The starting design was a 119-residue nanobody, modelled against a helix and a neighbouring strand of a DUF2007 domain-containing protein from Cytophagia. All structures and outcomes here were computed, so better and poorer describe the predicted interface and rest on no experiment.

Target sequence: MSNWNTVFKTNMPHQAEIVKDVLIDNNIEAVLLNQKDSSYHFGNLEVKVEQSNVIKALKIIGDLNF

Starting nanobody: EVQLVESGGGLVQAGGSLRLSCAASGFTVSGYLMYWYRQAPGKQRVVVASINSRGIIWYSNSVKGRFTISRDNAKNTVYLQMNSLKPEDTAVYYCARLSEDDGGFYEHWGQGTQVTVSS

A model of the two together, with the target as the first chain:
């Protein structure tokens, strides 16, 4: 069973989109979610990947310069 | 030759603490994405913490607030301080280095150190 993990979190939609696009370009399935819990934190965007891709995703994300 | 040697595992009661060490040779830990993963019998390995070459740290949600990754560049060693341990933390813990070449990612890892948390 796949376990999805947040590898990137941001308030800035352009950053979340860039991260998702770069991961997909590297054959890493990625989903972009607006993580709303019971709090009212606007712009809480999360990019998630499957557990098997966490380290690869973190490497790719870590090489981005925002 | 790249080598990673984990130590510091053992048996500890729930609520206790352990510090794992990962002594590296053949490369400089500060130049790479270093991480700890764990694997319990019959389960997928799970990455719990990482520190990259720029010092940026990541934790999985299951250990955030309880575990701390750090490194000592003078000793070429990566650490995992594990506090508030729970039985579900029982696993073999491996230290690893991620590398990349033209064809993709590959990793080096050590032999692992057993952590057993009793209730």
């Amino acid at each position: 069973m796949s376990n999805w993990n947040t590898v990137f979190k941001t308030n800035m939609p352009h950053q979340a989109e860039i991260v998702k696009d770069v991961l997909i370009d590297n054959n890493i399935e990625a989903v972009l979610l607006n993580q709303k819990d019971s709090s009212y934190h606007f712009g809480n965007l999360e990019v998630k990947v499957e557990q098997s891709n966490v380290i690869k995703a973190l490497k790719i994300i870590g090489d981005l310069n925002f | 030759e790249v080598q990673l040697v984990e130590s510091g595992g053992g048996l500890v009661q729930a609520g206790g603490s352990l510090r794992l060490s990962c002594a590296a040779s053949g490369f400089t830990v500060s130049g790479y994405l270093m991480y700890w993963y764990r694997q319990a019998p019959g389960k997928q390995r799970v990455v719990v913490a990482s520190i990259n070459s720029r010092g940026i740290i990541w934790y999985s949600n299951s250990v955030k607030g309880r575990f701390t990754i750090s490194r000592d560049n003078a000793k070429n060693t990566v650490y995992l301080q594990m506090n508030s341990l729970k039985p579900e933390d029982t696993a073999v813990y491996y230290c690893a280095r991620l590398s990349e070449d033209d064809g993709g990612f590959y990793e080096h890892w050590g032999q692992g150190t057993q952590v057993t948390v009793s209730s």

Residues are numbered sequentially along each chain, without an antibody scheme. The binder's L33 and Y35 in CDR1, V47 in the framework and L98 in CDR3 gathered around target I55. L33 and L98 also touched target K59, F105 lay across target K56, K59 and I60, and V46 met target Q51. In CDR2, W58 rested on target V54 and L58 and hydrogen-bonded to the backbone of target T6, while R54 bonded to the backbone of target G62. Binder E100 sat near the like-charged target D63.

The first candidate carried I57->T in CDR2 and S99->T in CDR3, and it was a better predicted binder. Neither position held a steady target contact before or after. However, binder E100 no longer sat close to target D63, so the gain may have come indirectly, through loop shape and reduced repulsion. Both threonines were carried forward.

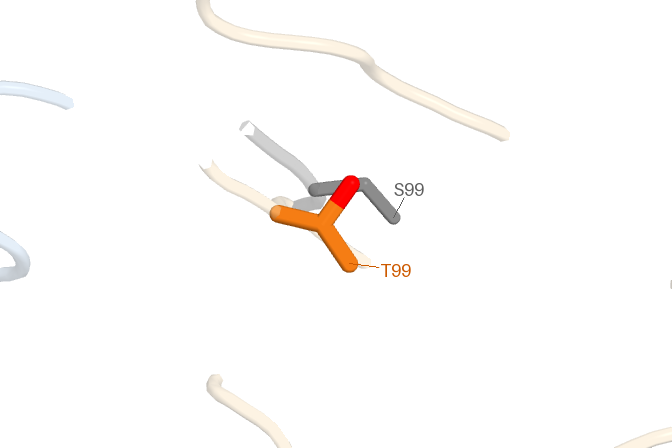
The binder's S99->T, with the old side chain gray and the new one orange; target residues, blue in close-ups, are too distant to appear here. Each close-up shows one of several predicted models, with close polar atoms joined by dashes; the description keeps to bonds found in a majority of the models.

Combining G31->S with the reversions T57->I and T99->S gave a poorer predicted binder. None of the three positions engaged the target in either form, so contacts did not explain the decline, although it fitted the loss of the earlier gain. The threonines stayed.

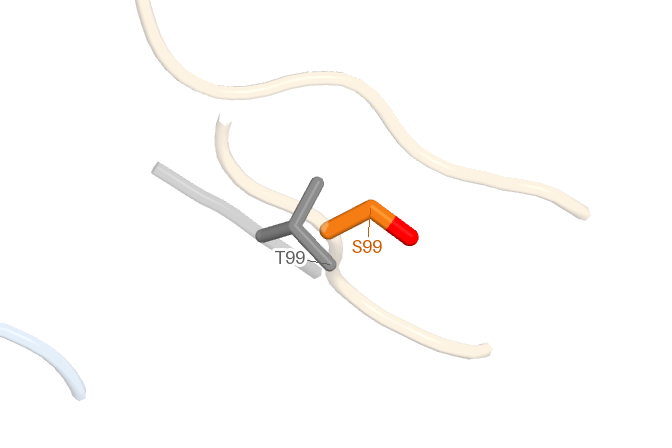
The binder's T99->S, with no target residue near enough to draw.

The next candidate, L33->D with W58->Y, was a far poorer predicted binder and could not be placed reliably on the target. Aspartate put a charge where leucine had covered target I55, and tyrosine offered a smaller ring to target V54 and L58. Either substitution could have undermined the nonpolar packing.

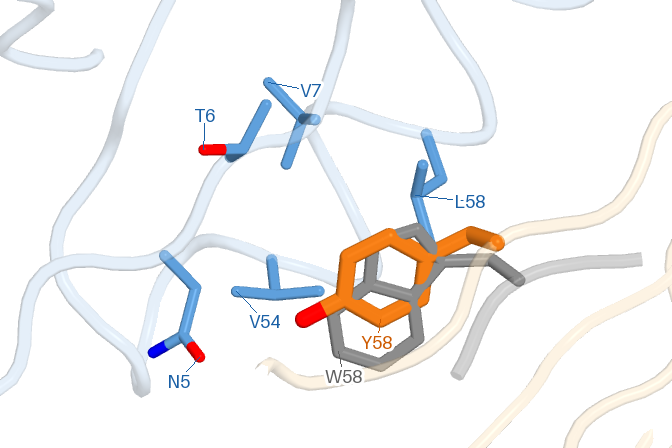
The binder's W58->Y beside target N5, T6, V7, V54 and L58.

With N52->T and R54->T in CDR2, the nanobody became a much poorer predicted binder. N52 had grazed target G62, and in the best design so far R54 hydrogen-bonded to both target G62 and N65. Neither threonine kept a contact, and binder E100 again approached target D63. The lost bonds and renewed repulsion may both have contributed.

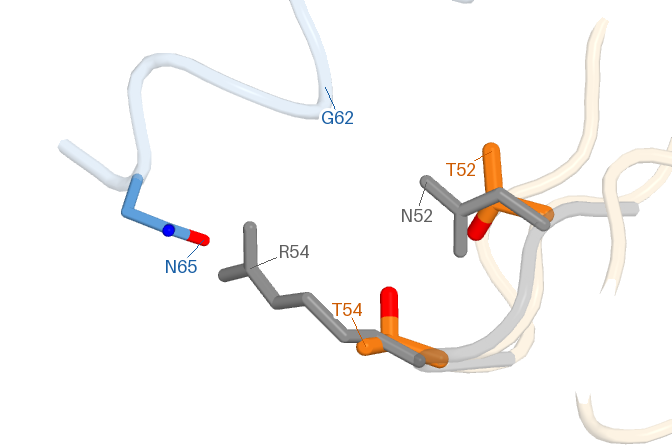
The binder's R54->T and N52->T with target G62 and N65.

L33->I, R54->G and F105->L together made a far poorer predicted binder, with no dependable binding position. Isoleucine changed the branching beside target I55, glycine removed a hydrogen-bonding side chain, and leucine replaced the ring on target K56, K59 and I60. With all three loops altered, no single cause could be assigned.

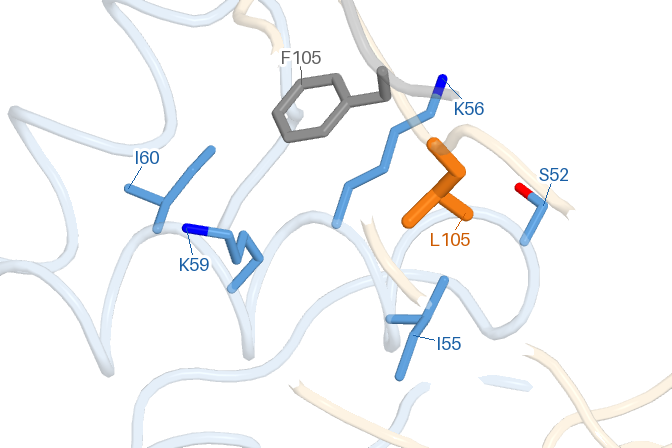
The binder's F105->L, laid onto the earlier design's pose, with target S52, I55, K56, K59 and I60.

A candidate pairing Y35->Q with F105->Y was also a far poorer predicted binder, and its placement was uncertain. Glutamine removed an aromatic ring from target I55, while tyrosine added a hydroxyl to the ring lying along the target helix. Both raised the polarity of packing residues, which probably suited this surface badly.

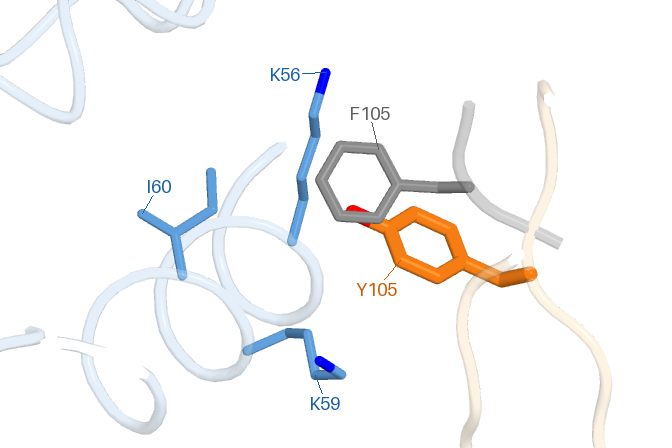
The binder's F105->Y against target K56, K59 and I60.

The substitutions G31->N, R54->D and T99->S produced a much poorer predicted binder. No convincing complex emerged. Of the replaced residues, only R54 had held steady contacts, with target G62 and N65, but its substitution could not be separated from possible effects of the other two on loop shape.

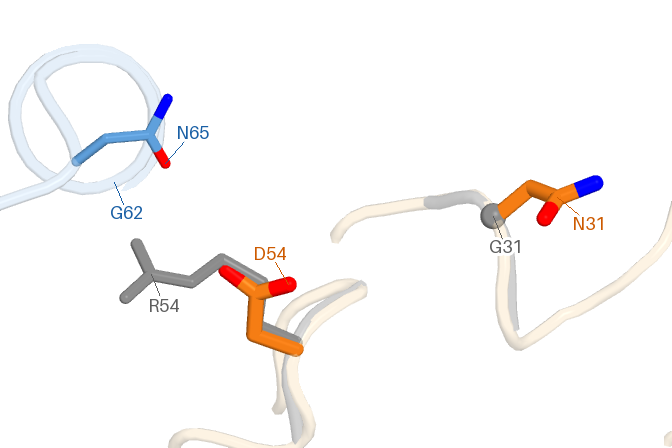
The binder's R54->D and G31->N, laid onto the earlier design's pose, with target G62 and N65.

When I56->L accompanied T99->S, the result was a poorer predicted binder. Neither position touched the target steadily before or after, yet binder F105 lost its contact with target I60. Threonine's branched side chain restricts the backbone more than serine does, so T99 may have helped CDR3 present that ring.

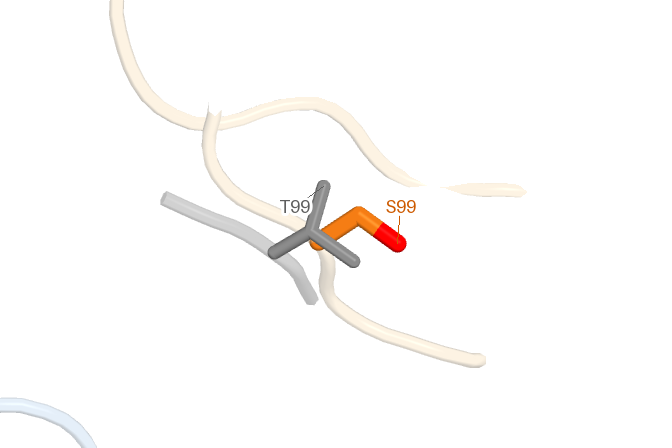
The binder's T99->S, with no target residue within drawing distance.

L33->I with F105->Y yielded a far poorer predicted binder. I33 kept the contact with target I55 but lost target K59, and Y105 kept target K56 and K59 but lost I60. Both substitutions were chemically conservative, so the thinner packing suggested that exact side-chain shape mattered along this helix.

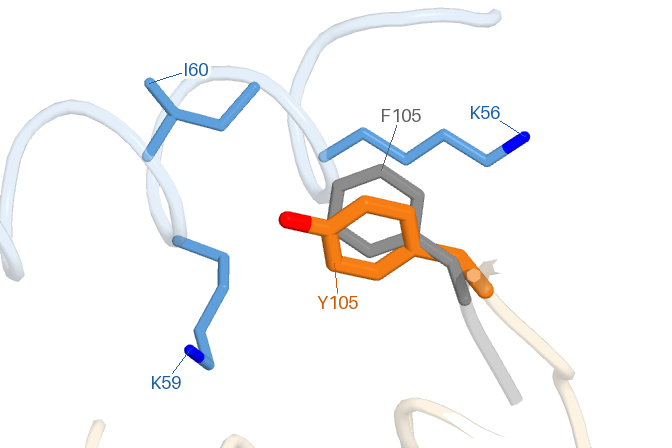
The binder's F105->Y with target K56, K59 and I60.

The candidate bearing L33->F and R54->H was a much poorer predicted binder. F33 retained target I55 and K59 and also reached L58. H54, however, only brushed target G62 and N65, where arginine had made hydrogen bonds, and binder E100 moved back near target D63. The added packing either fitted badly or was outweighed by these changes.

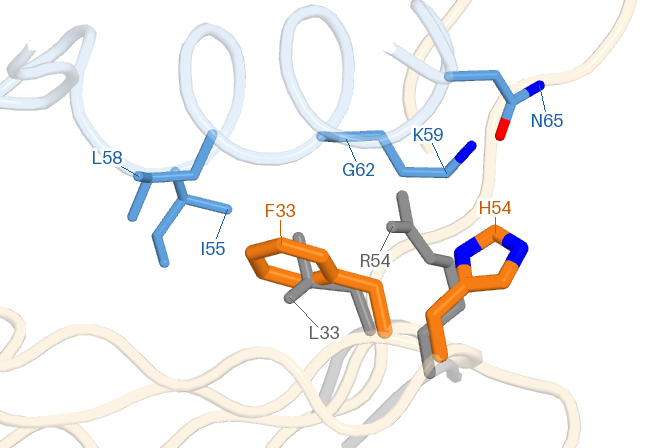
The binder's L33->F and R54->H among target I55, L58, K59, G62 and N65.

Within CDR3, L98->M and F105->Y gave a poorer predicted binder. M98 still touched target I55 and K59, and Y105 still covered target K56, K59 and I60, so the contacts offered no explanation. Methionine's flexibility or the cost of partly burying a hydroxyl might have been responsible.

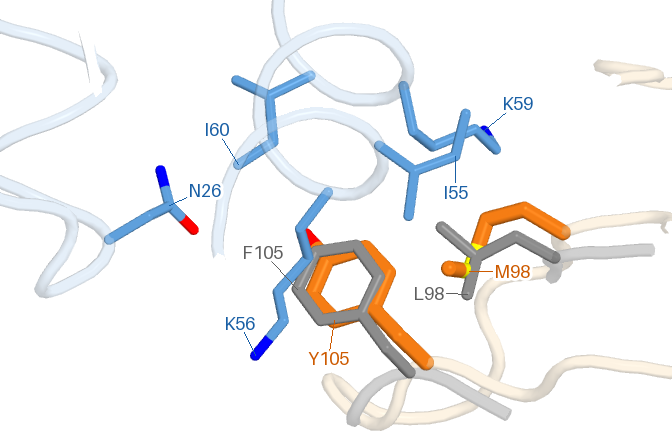
The binder's F105->Y and L98->M near target N26, I55, K56, K59 and I60.

Y35->V, W58->V and F105->D resulted in a far poorer predicted binder that found no reliable position. Three aromatic residues were removed at once. The small valines probably could not fill the space against target I55, V54 and L58, and aspartate offered little nonpolar surface to target I60, whatever its attraction to the nearby lysines.

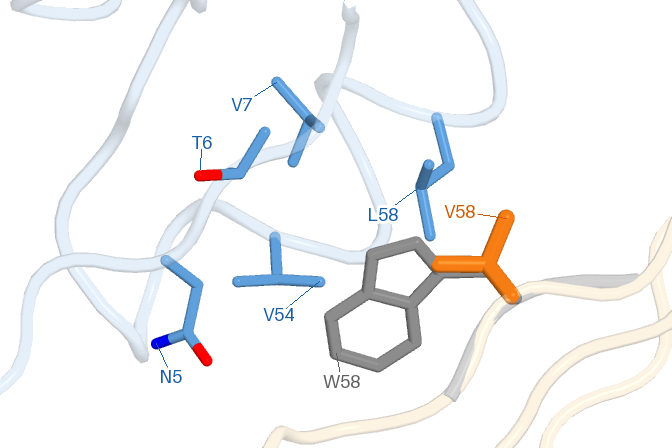
The binder's W58->V, laid onto the earlier design's pose, with target N5, T6, V7, V54 and L58.

Introducing I56->R alongside T57->I and T99->S made a poorer predicted binder. None of these positions had a steady contact in either version, but binder R54 lost its bond to the backbone of target G62, suggesting an indirect change in CDR2. The first candidate remained the best design so far.

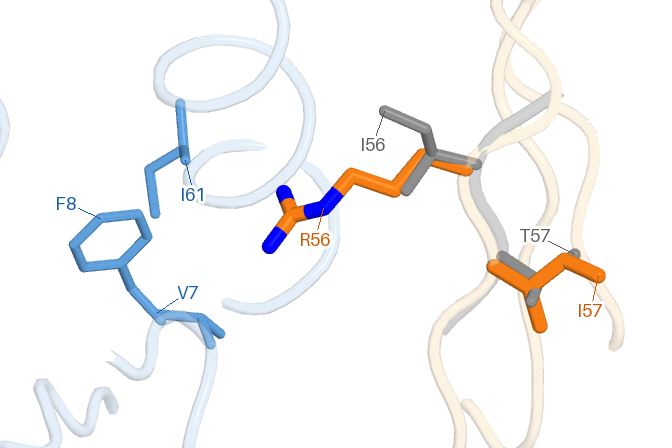
The binder's I56->R and T57->I with target V7, F8 and I61.

The candidate with R54->D, G104->K and F105->W was a better predicted binder. W105 covered the same target residues as phenylalanine, K56, K59 and I60, and its larger ring may have fitted the lysines' long hydrocarbon stems more fully. Neither D54 nor K104 made a steady contact, and binder L98 lost target K59. The hydrogen bonds of R54 were thus dispensable in this setting, although no one substitution could be credited with the gain. All three were carried forward.

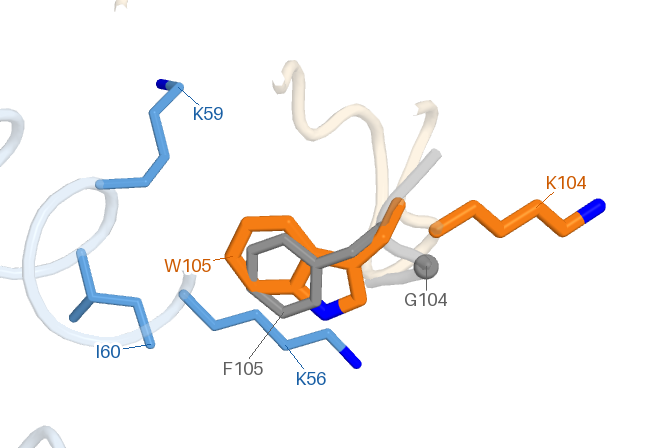
The binder's F105->W and G104->K beside target K56, K59 and I60.

Applied to this new best design so far, T57->I, T99->S and W105->F gave a far poorer predicted binder. The nanobody shifted on the target. F105 held target K56 and K59 but missed I60, binder L98 lost a contact with target K56, and S99 lacked threonine's light touch on target K59. This fitted a role for the tryptophan, the threonines or both in seating CDR3.

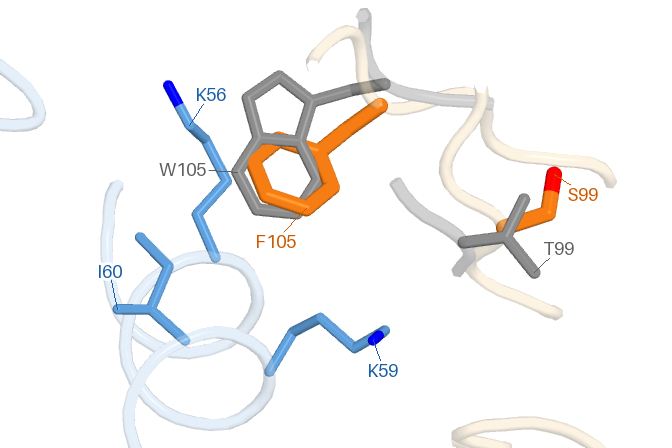
The binder's W105->F and T99->S with target K56, K59 and I60.

In CDR1, L33->Q and Y35->M produced a much poorer predicted binder, with no trustworthy placement. Both original residues had pressed against target I55. A polar amide and a flexible chain probably enclosed it less well than leucine and a rigid ring had.

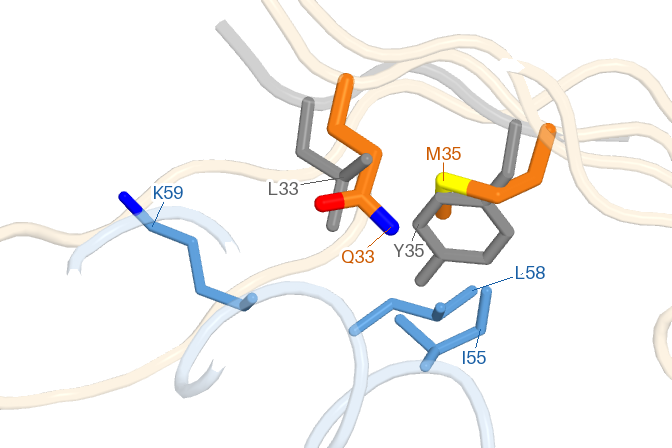
The binder's L33->Q and Y35->M around target I55, L58 and K59.

The best design overall was the fourteenth candidate, which differed from the start by R54->D, I57->T, S99->T, G104->K and F105->W. It was a far better predicted binder than the starting nanobody, although its interface was modelled with only moderate confidence.

Final nanobody: EVQLVESGGGLVQAGGSLRLSCAASGFTVSGYLMYWYRQAPGKQRVVVASINSDGITWYSNSVKGRFTISRDNAKNTVYLQMNSLKPEDTAVYYCARLTEDDGKWYEHWGQGTQVTVSS

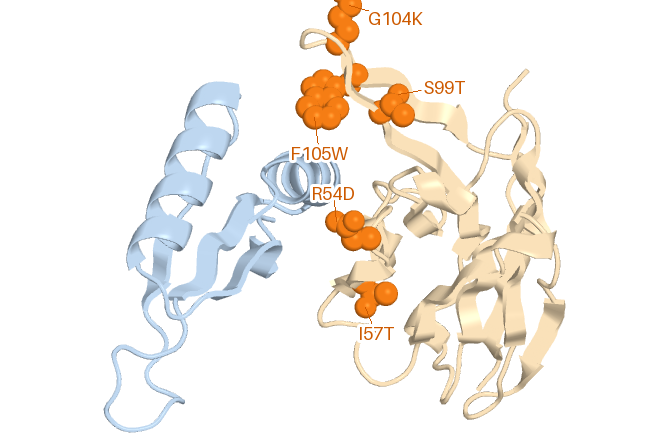
The whole final complex, with the target pale blue, the binder pale orange and the side chains that differ from the start as orange spheres.

The predictions favored a nonpolar, aromatic face fitted closely to the target helix. Binder L33, Y35, V47 and L98 surrounded target I55, with V46 alongside on target Q51. Two large rings completed the face: W105 lay on target K56, K59 and I60, while W58 met target N5, V54 and L58 and bonded to the backbone of target T6. Threonines at binder positions 57 and 99 were favored as a pair despite little direct contact. Position 54 could do without arginine, at least when K104 and W105 were present.

The predictions disfavored candidates that made the binder's packing positions 33, 35, 58 and 105 smaller or strongly polar, and those that brought E100 back toward target D63. Even isoleucine or phenylalanine at 33, methionine at 98 and tyrosine at 105 appeared only in poorer predicted binders. Because substitutions always came in groups, these preferences applied more firmly to the combinations than to any single residue.